Shaping a nanobody against Blattabacterium thioredoxin

The target is thioredoxin from Blattabacterium: MLQEINDGNFEKLISESKNPVMVDFWAPWCAPCRALSILLEEIFSEYHTKVSVFKLNVDNNPKISSKYGIRSIPTMIFFKNGKKKDLHIGILSKEDIRKKLDALIVT

The starting nanobody, numbered sequentially along its chain, is: QLQLVESGGGLVQAGGSMRLSCAASGTIDGFIVGWHRQAPGKQRELVAKIAKGFTYYDDSVKGRFTISRDNTKNTVYLQMNSLKVEDTAVYYCAAERIYGGGEEYWGQGTQVTVSS

Structure prediction before any mutation:
């Protein structure tokens, strides 16, 4: 199960992570978000020693959602060394998510 | 157990070129393979790595070093051009599993000495 994060712990988790981080911005009412979550569970089982994967519910976390200008969901933001490296709006195939994670890990 | 054997090191004059090889005892598919180096009195540092068509280079070697792999030979190469005295170090090959448990394997290293 992917870890939920919130306005209170987001900055610490991003800044202190040794691994690259991917955050899935979502909400329970969002059907494409729920489909993406299924893919992300499988991807996390593959990448758990190399990437941290978190979810942030936008309904409950307006501070971080506003900070990153989240206007539609799902949105994935990719961080490395505490810095935003990539952003994707909408769903992606499993293969395209893997490509983004591989690039994030290697580069 | 994946075993890694480095070769190709030696003595070279500044401005010269050298190619290091890292031969693996089995498939390197599914691994990030990289070169690290350790100069006397310094910490080991990542030089370059390759996986899944992506590469990384430390800023100190960018434009001079090229990492590549030959999957049919389970071998990774480091082509080093425009060598500087500062590149003098023991160069180590390391392989790190991308998926699953994250196993990491290291070679014994090969000495590269760049003379002025």
């Amino acid at each position: 199960m992917l870890q939920e994060i919130n306005d209170g712990n987001f900055e610490k988790l991003i800044s202190e992570s040794k691994n690259p981080v991917m955050v899935d911005f979502w909400a329970p009412w969002c059907a494409p978000c729920r489909a993406l979550s299924i893919l992300l569970e499988e991807i996390f089982s593959e990448y758990h020693t190399k990437v941290s994967v978190f979810k942030l519910n936008v309904d409950n976390n307006p501070k971080i959602s506003s900070k990153y200008g989240i206007r539609s969901i799902p949105t994935m933001i990719f961080f490395k060394n505490g810095k935003k490296k990539d952003l994707h709006i909408g769903i992606l195939s499993k293969e395209d998510i893997r490509k983004k994670l591989d690039a994030l890990i290697v580069t | 157990q994946l075993q890694l054997v480095e070769s190709g090191g030696g003595l070279v004059q500044a401005g010269g070129s050298m190619r290091l090889s890292c031969a693996a005892s089995g498939t390197i598919d599914g691994f990030i393979v990289g070169w690290h180096r350790q100069a006397p009195g310094k910490q080991r540092e990542l030089v370059a790595k390759i996986a899944k068509g992506f590469t990384y280079y430390d800023d100190s070697v960018k434009g001079r070093f090229t990492i590549s792999r030959d999957n049919t030979k389970n071998t990774v190469y480091l082509q080093m051009n425009s060598l500087k005295v500062e590149d003098t170090a023991v160069y180590y090959c390391a392989a790190e599993r991308i998926y699953g448990g994250g196993e990491e394997y290291w070679g014994q290293g090969t000495q590269v000495t760049v003379s002025s």

All structures and effects on binding described here come from computation, and none has been measured.

What does the replacement A51F do in the nanobody's CDR2 loop? It gives a large predicted gain. Alanine only grazes target V106, whereas phenylalanine packs against both V106 and D102, probably filling space that a methyl group leaves empty. Elsewhere, binder K52 trades packing for a salt bridge with target D102, and binder I98 settles against target I105. This mutant becomes the reference, the best design so far and the basis for the next comparison.

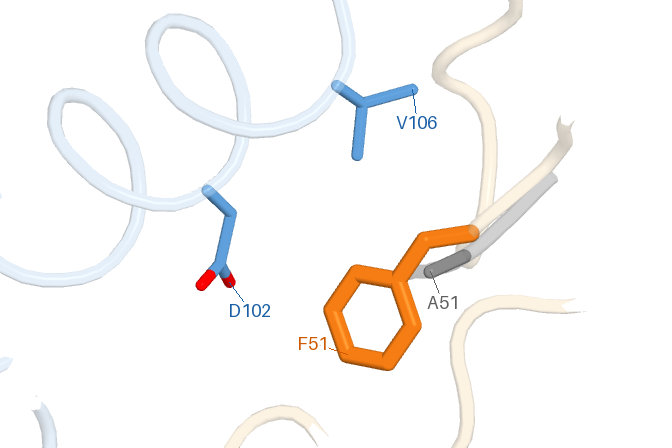
A51F beside target D102 and V106, with the old side chain in gray, the new one in orange and target residues in blue. These views use one predicted model apiece and draw its polar contacts as dashes; the description keeps to bonds found in a majority of the models.

How does G100L, in CDR3, compare with this reference? It is expected to reduce affinity sharply and is not kept. The glycine backbone forms hydrogen bonds to target T49 and to the backbone of target E46, while leucine retains only the bond to E46. The loop may also depend on a backbone shape that glycine adopts more easily than other residues.

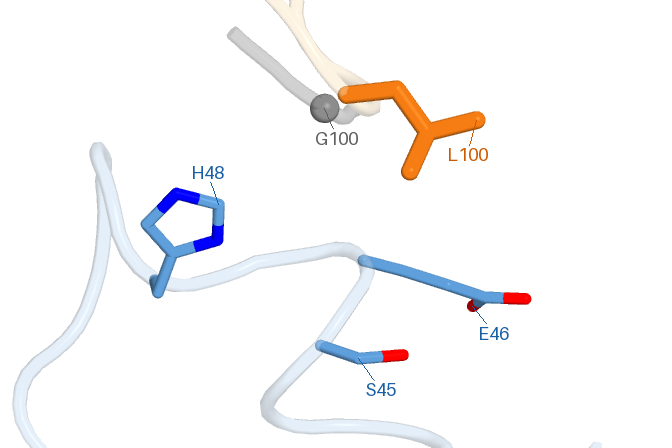
G100L with target S45, E46 and H48.

What happens with G101L, one position along? The result is a predicted loss, so glycine stays. Both residues make only marginal contact with target T49, and the contacts therefore do not explain the difference.

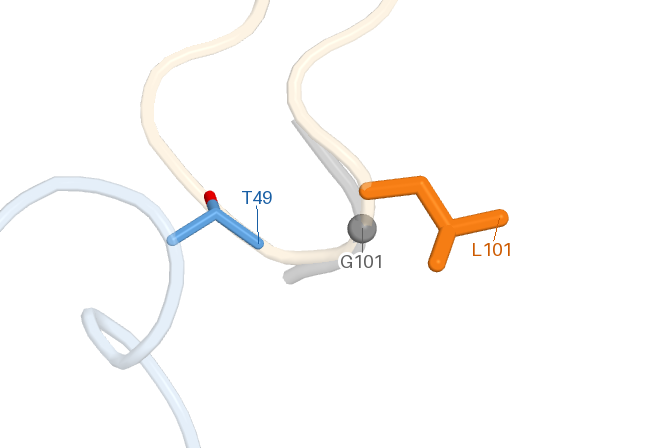
G101L next to target T49.

What is the effect of E96R, a charge reversal in CDR3? It brings a large predicted loss and is discarded. Binder E96 lies against target K50 and forms a salt bridge with it. Arginine would put a positive charge near that lysine, so repulsion is a plausible cause, although the mutant cannot be placed on the target reliably enough to show it.

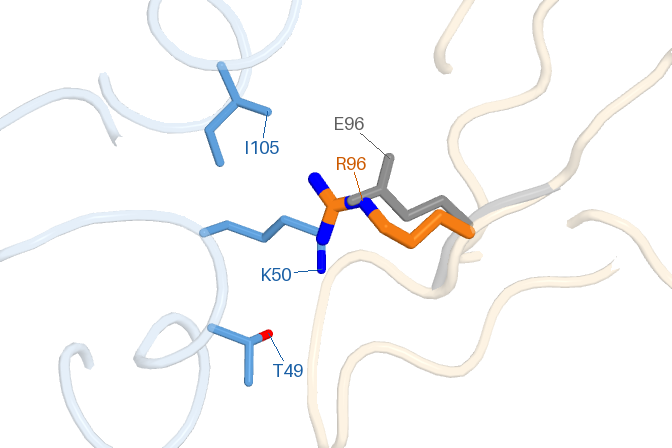
E96R laid onto the earlier design's pose, with target T49, K50 and I105.

How does CDR3 respond to G101H? Affinity is expected to fall, and the reference stands. Histidine, like glycine, merely brushes target T49. Since a hydrophobic and a polar side chain both fare worse here with no evident change in contact, glycine's small size or flexibility may be what matters.

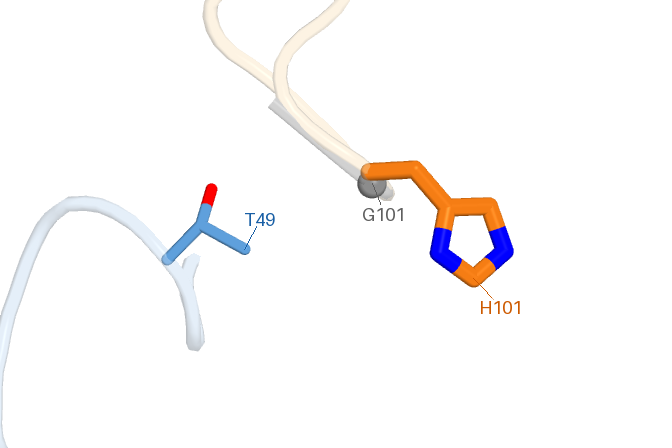
G101H next to target T49.

What follows from F54S in CDR2? A large predicted loss follows, and phenylalanine is retained. Its ring rests on target D102, A103 and V106, covering a patch of helix that the small, polar serine probably cannot. The mutant's position on the target is uncertain, so this reading rests on the old contacts alone.

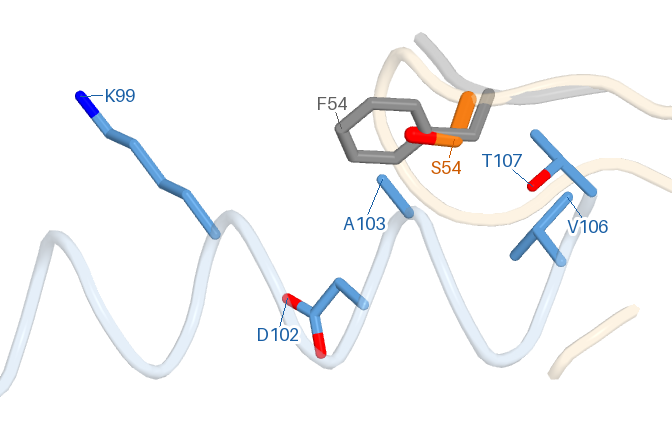
F54S with target K99, D102, A103, V106 and T107.

What does G53E, also in CDR2, do? It is expected to enhance affinity, and this mutant becomes the reference. Glycine has no consistent contact with the target, while glutamate just reaches target K99. The contact is light, but opposite charges attract without close packing, which may account for the benefit.

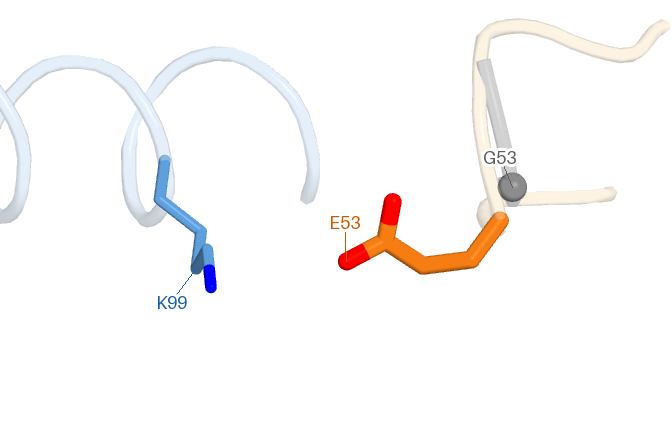
G53E near target K99.

With F51 and E53 in place, how does the binder take F54Y? Predicted affinity is essentially unchanged, so F54 remains. Tyrosine preserves the packing on target D102, A103 and V106, though not the contact that phenylalanine now makes with target K99. Taken with the serine result, this suggests that the ring does the useful work and the hydroxyl adds no net benefit.

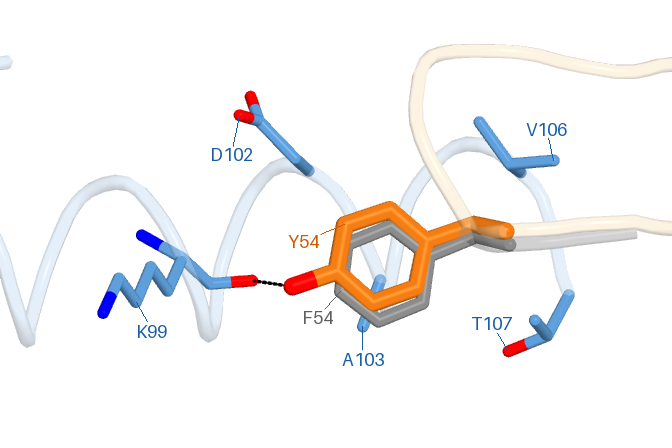
F54Y with target K99, D102, A103, V106 and T107.

What comes of E96Q, which turns a CDR3 acid into an amide? It yields a predicted loss and is set aside. Glutamine still lies against target K50 but cannot form the salt bridge. Because the shape is nearly the same, the comparison points to charge: negative fares best here, neutral worse and positive far worse.

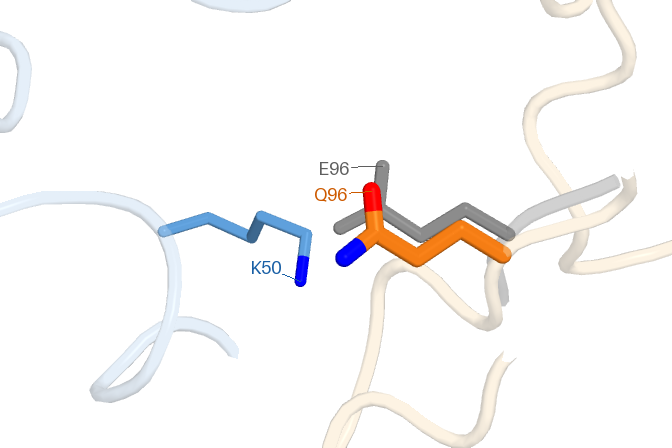
E96Q beside target K50.

How does Y99N in CDR3 fare? Predicted binding stays about level, and the reference keeps its tyrosine. That tyrosine packs against target Y47 and forms a hydrogen bond to target D102. Asparagine gives up the bond but contacts target E46 as well as Y47. The changes may offset each other, and an aromatic ring appears dispensable here.

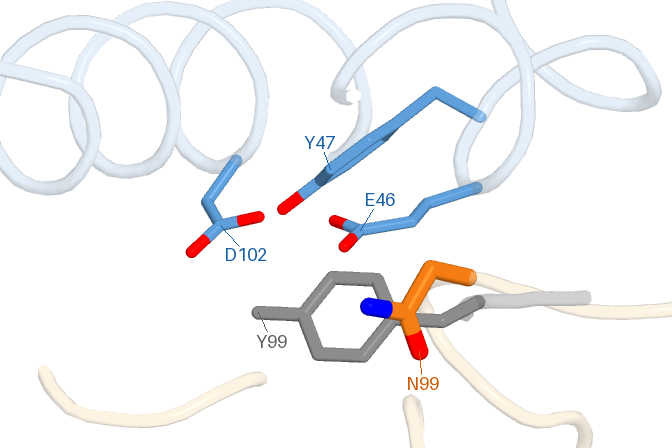
Y99N with target E46, Y47 and D102.

What is the outcome of R97W in the same loop? It is expected to reduce affinity greatly, so arginine stays. Arginine has only a faint contact with target K50 in the reference, and tryptophan makes a backbone hydrogen bond to that residue, so the contacts offer no explanation. An effect on the loop's own shape or charge is possible.

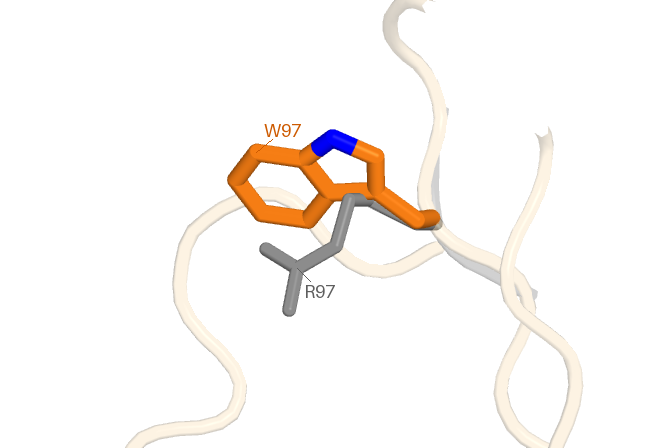
R97W, with no target residue close enough to be drawn.

What does G102A change by adding a methyl group to CDR3? It makes little difference to predicted affinity and is not carried forward. The glycine's light contacts with target T49 and K50 disappear, as does the hydrogen bond from binder G100 to T49. That bond thus seems expendable, and its loss alone is unlikely to explain the G100L result.

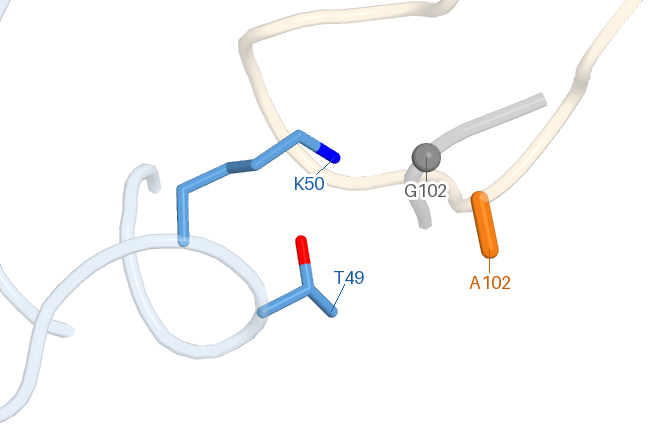
G102A near target T49 and K50.

How does I32E, in CDR1, affect the design? It causes a large predicted loss and is dropped. Isoleucine makes a hydrophobic contact with target V106, while the glutamate mutant has no dependable modelled arrangement on the target. A charged group is costly to remove from water and is probably a poor neighbor for this valine.

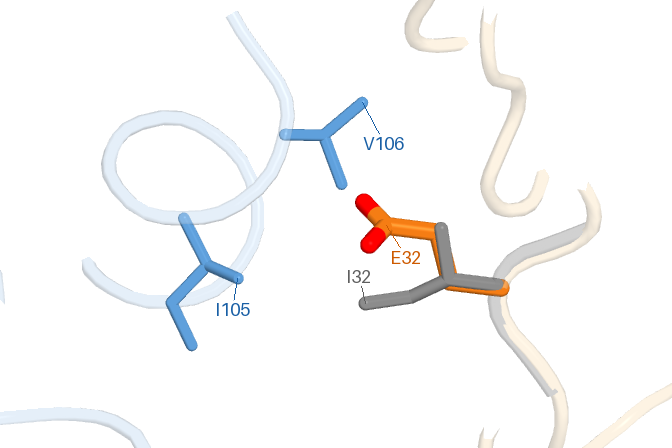
I32E laid onto the earlier design's pose, with target I105 and V106.

Where does Y56L, in CDR2, leave the binder? Expected affinity is lower, so tyrosine is kept. Both side chains only skim target V106 and T107, which leaves the cause unresolved. A residue with little direct contact is not necessarily free to change.

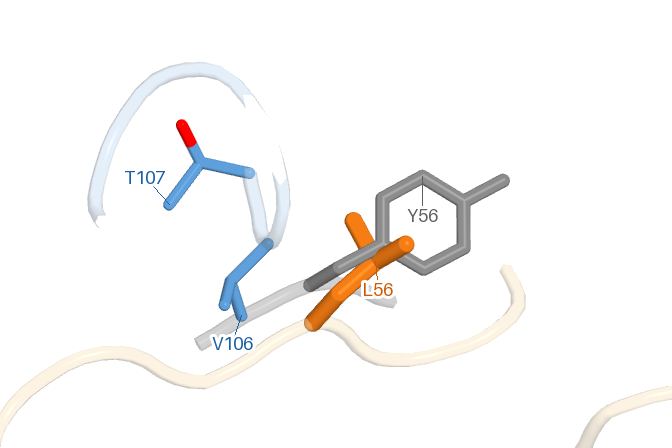
Y56L near target V106 and T107.

What happens when G100Q puts a polar side chain into CDR3? There is a predicted loss, and glycine remains. Glutamine holds the backbone bond to target E46 and adds packing on that residue, but loses the bond to target T49. The added packing may be why it costs less than leucine, though both results fit a loop that prefers glycine's freedom.

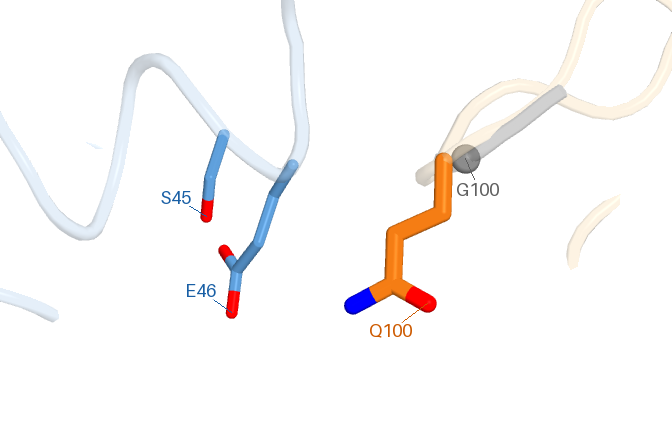
G100Q with target S45 and E46.

What does Y99R do in CDR3? It delivers a predicted gain and becomes the reference. Arginine keeps the contact with target Y47, adds packing on target E46 and R98, and forms a salt bridge with E46. These additions seem to outweigh the nearby positive charge of target R98 and the loss of both the tyrosine's hydrogen bond and binder K52's salt bridge to target D102. Asparagine also reaches E46 without a net benefit, which suggests that arginine's charge or length makes the difference.

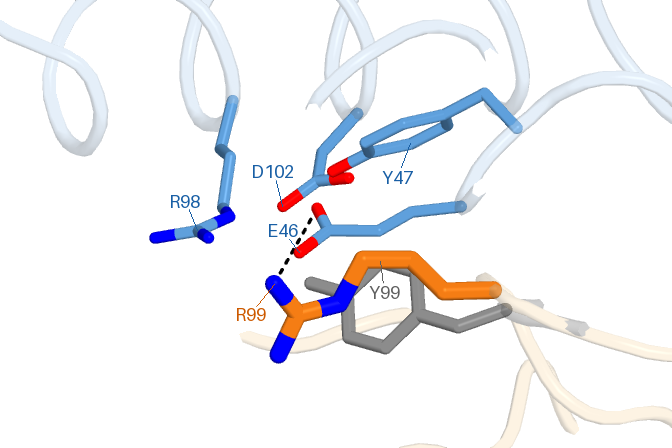
Y99R with target E46, Y47, R98 and D102.

How does F51E in CDR2 compare with the updated reference? It is expected to reduce affinity steeply and is rejected. The ring's packing on target D102 and V106 is gone, and a negative charge now sits close to the acidic D102. Lost packing and repulsion probably both contribute.

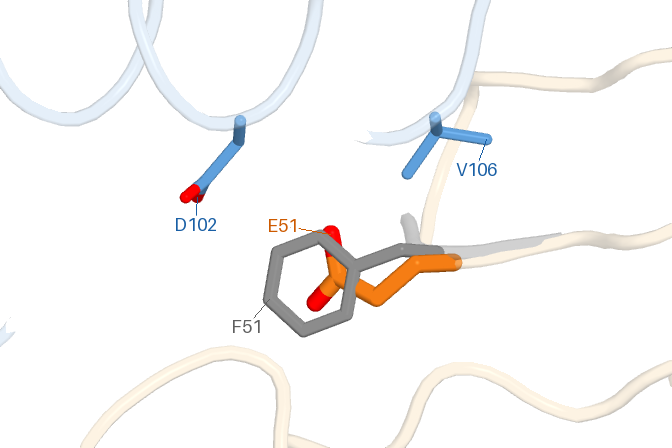
F51E beside target D102 and V106.

What results from I98P in CDR3? The predicted loss is large, and isoleucine stays. Isoleucine packs against target D102 and I105, whereas proline makes only glancing contact with these and with target Y47 and K50. Binder R97 also loses its backbone bond to target K50, and binder R99 its packing on target R98, suggesting that the rigid proline reshapes the loop. Contacts gained between binder I32 and target V106, and between binder K52 and target D102, do not compensate.

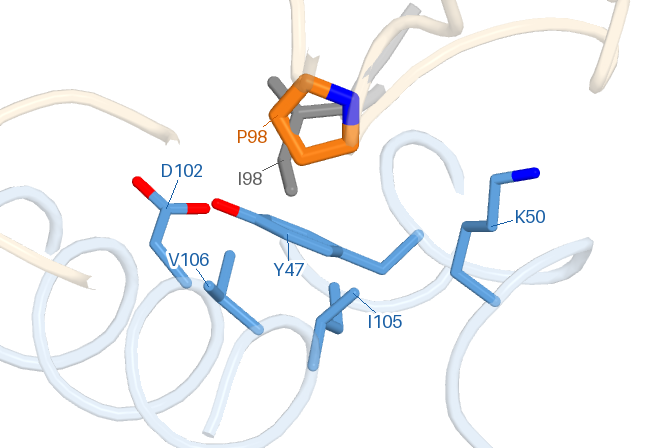
I98P with target Y47, K50, D102, I105 and V106.

The best design overall carries A51F, G53E and Y99R, with a large predicted gain over the start and a confidently modelled interface. Its sequence is: QLQLVESGGGLVQAGGSMRLSCAASGTIDGFIVGWHRQAPGKQRELVAKIFKEFTYYDDSVKGRFTISRDNTKNTVYLQMNSLKVEDTAVYYCAAERIRGGGEEYWGQGTQVTVSS

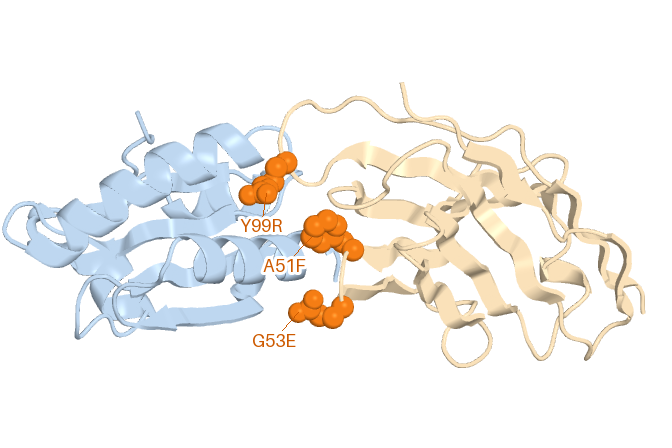
The whole final complex, with the target in pale blue, the binder in pale orange and the side chains that differ from the start as orange spheres.

The predictions favor a binder that covers the target's C-terminal helix, around D102, A103, I105 and V106, with large hydrophobic side chains. In this nanobody that means phenylalanine at 51, phenylalanine or tyrosine at 54, and isoleucine at 98 and 32. Binder K49 also rests on target V106 and bonds to the backbone of I105, although no mutant tests its importance.

Around that patch, the predictions favor complementary charges. In the final model, binder E96 forms a salt bridge with target K50, binder E53 with target K99, and binder R99 with target E46. Glycine is preferred at binder 100, whose backbone pairs with that of target E46, and at 101. Binder R97 and Y56 are worth retaining, even though their contacts do not show why.

The changes to avoid in the binder, on these predictions, are an acidic residue at 32 or 51, a small polar residue at 54, removal or reversal of the charge at 96, proline at 98, and bulky side chains at 100 or 101.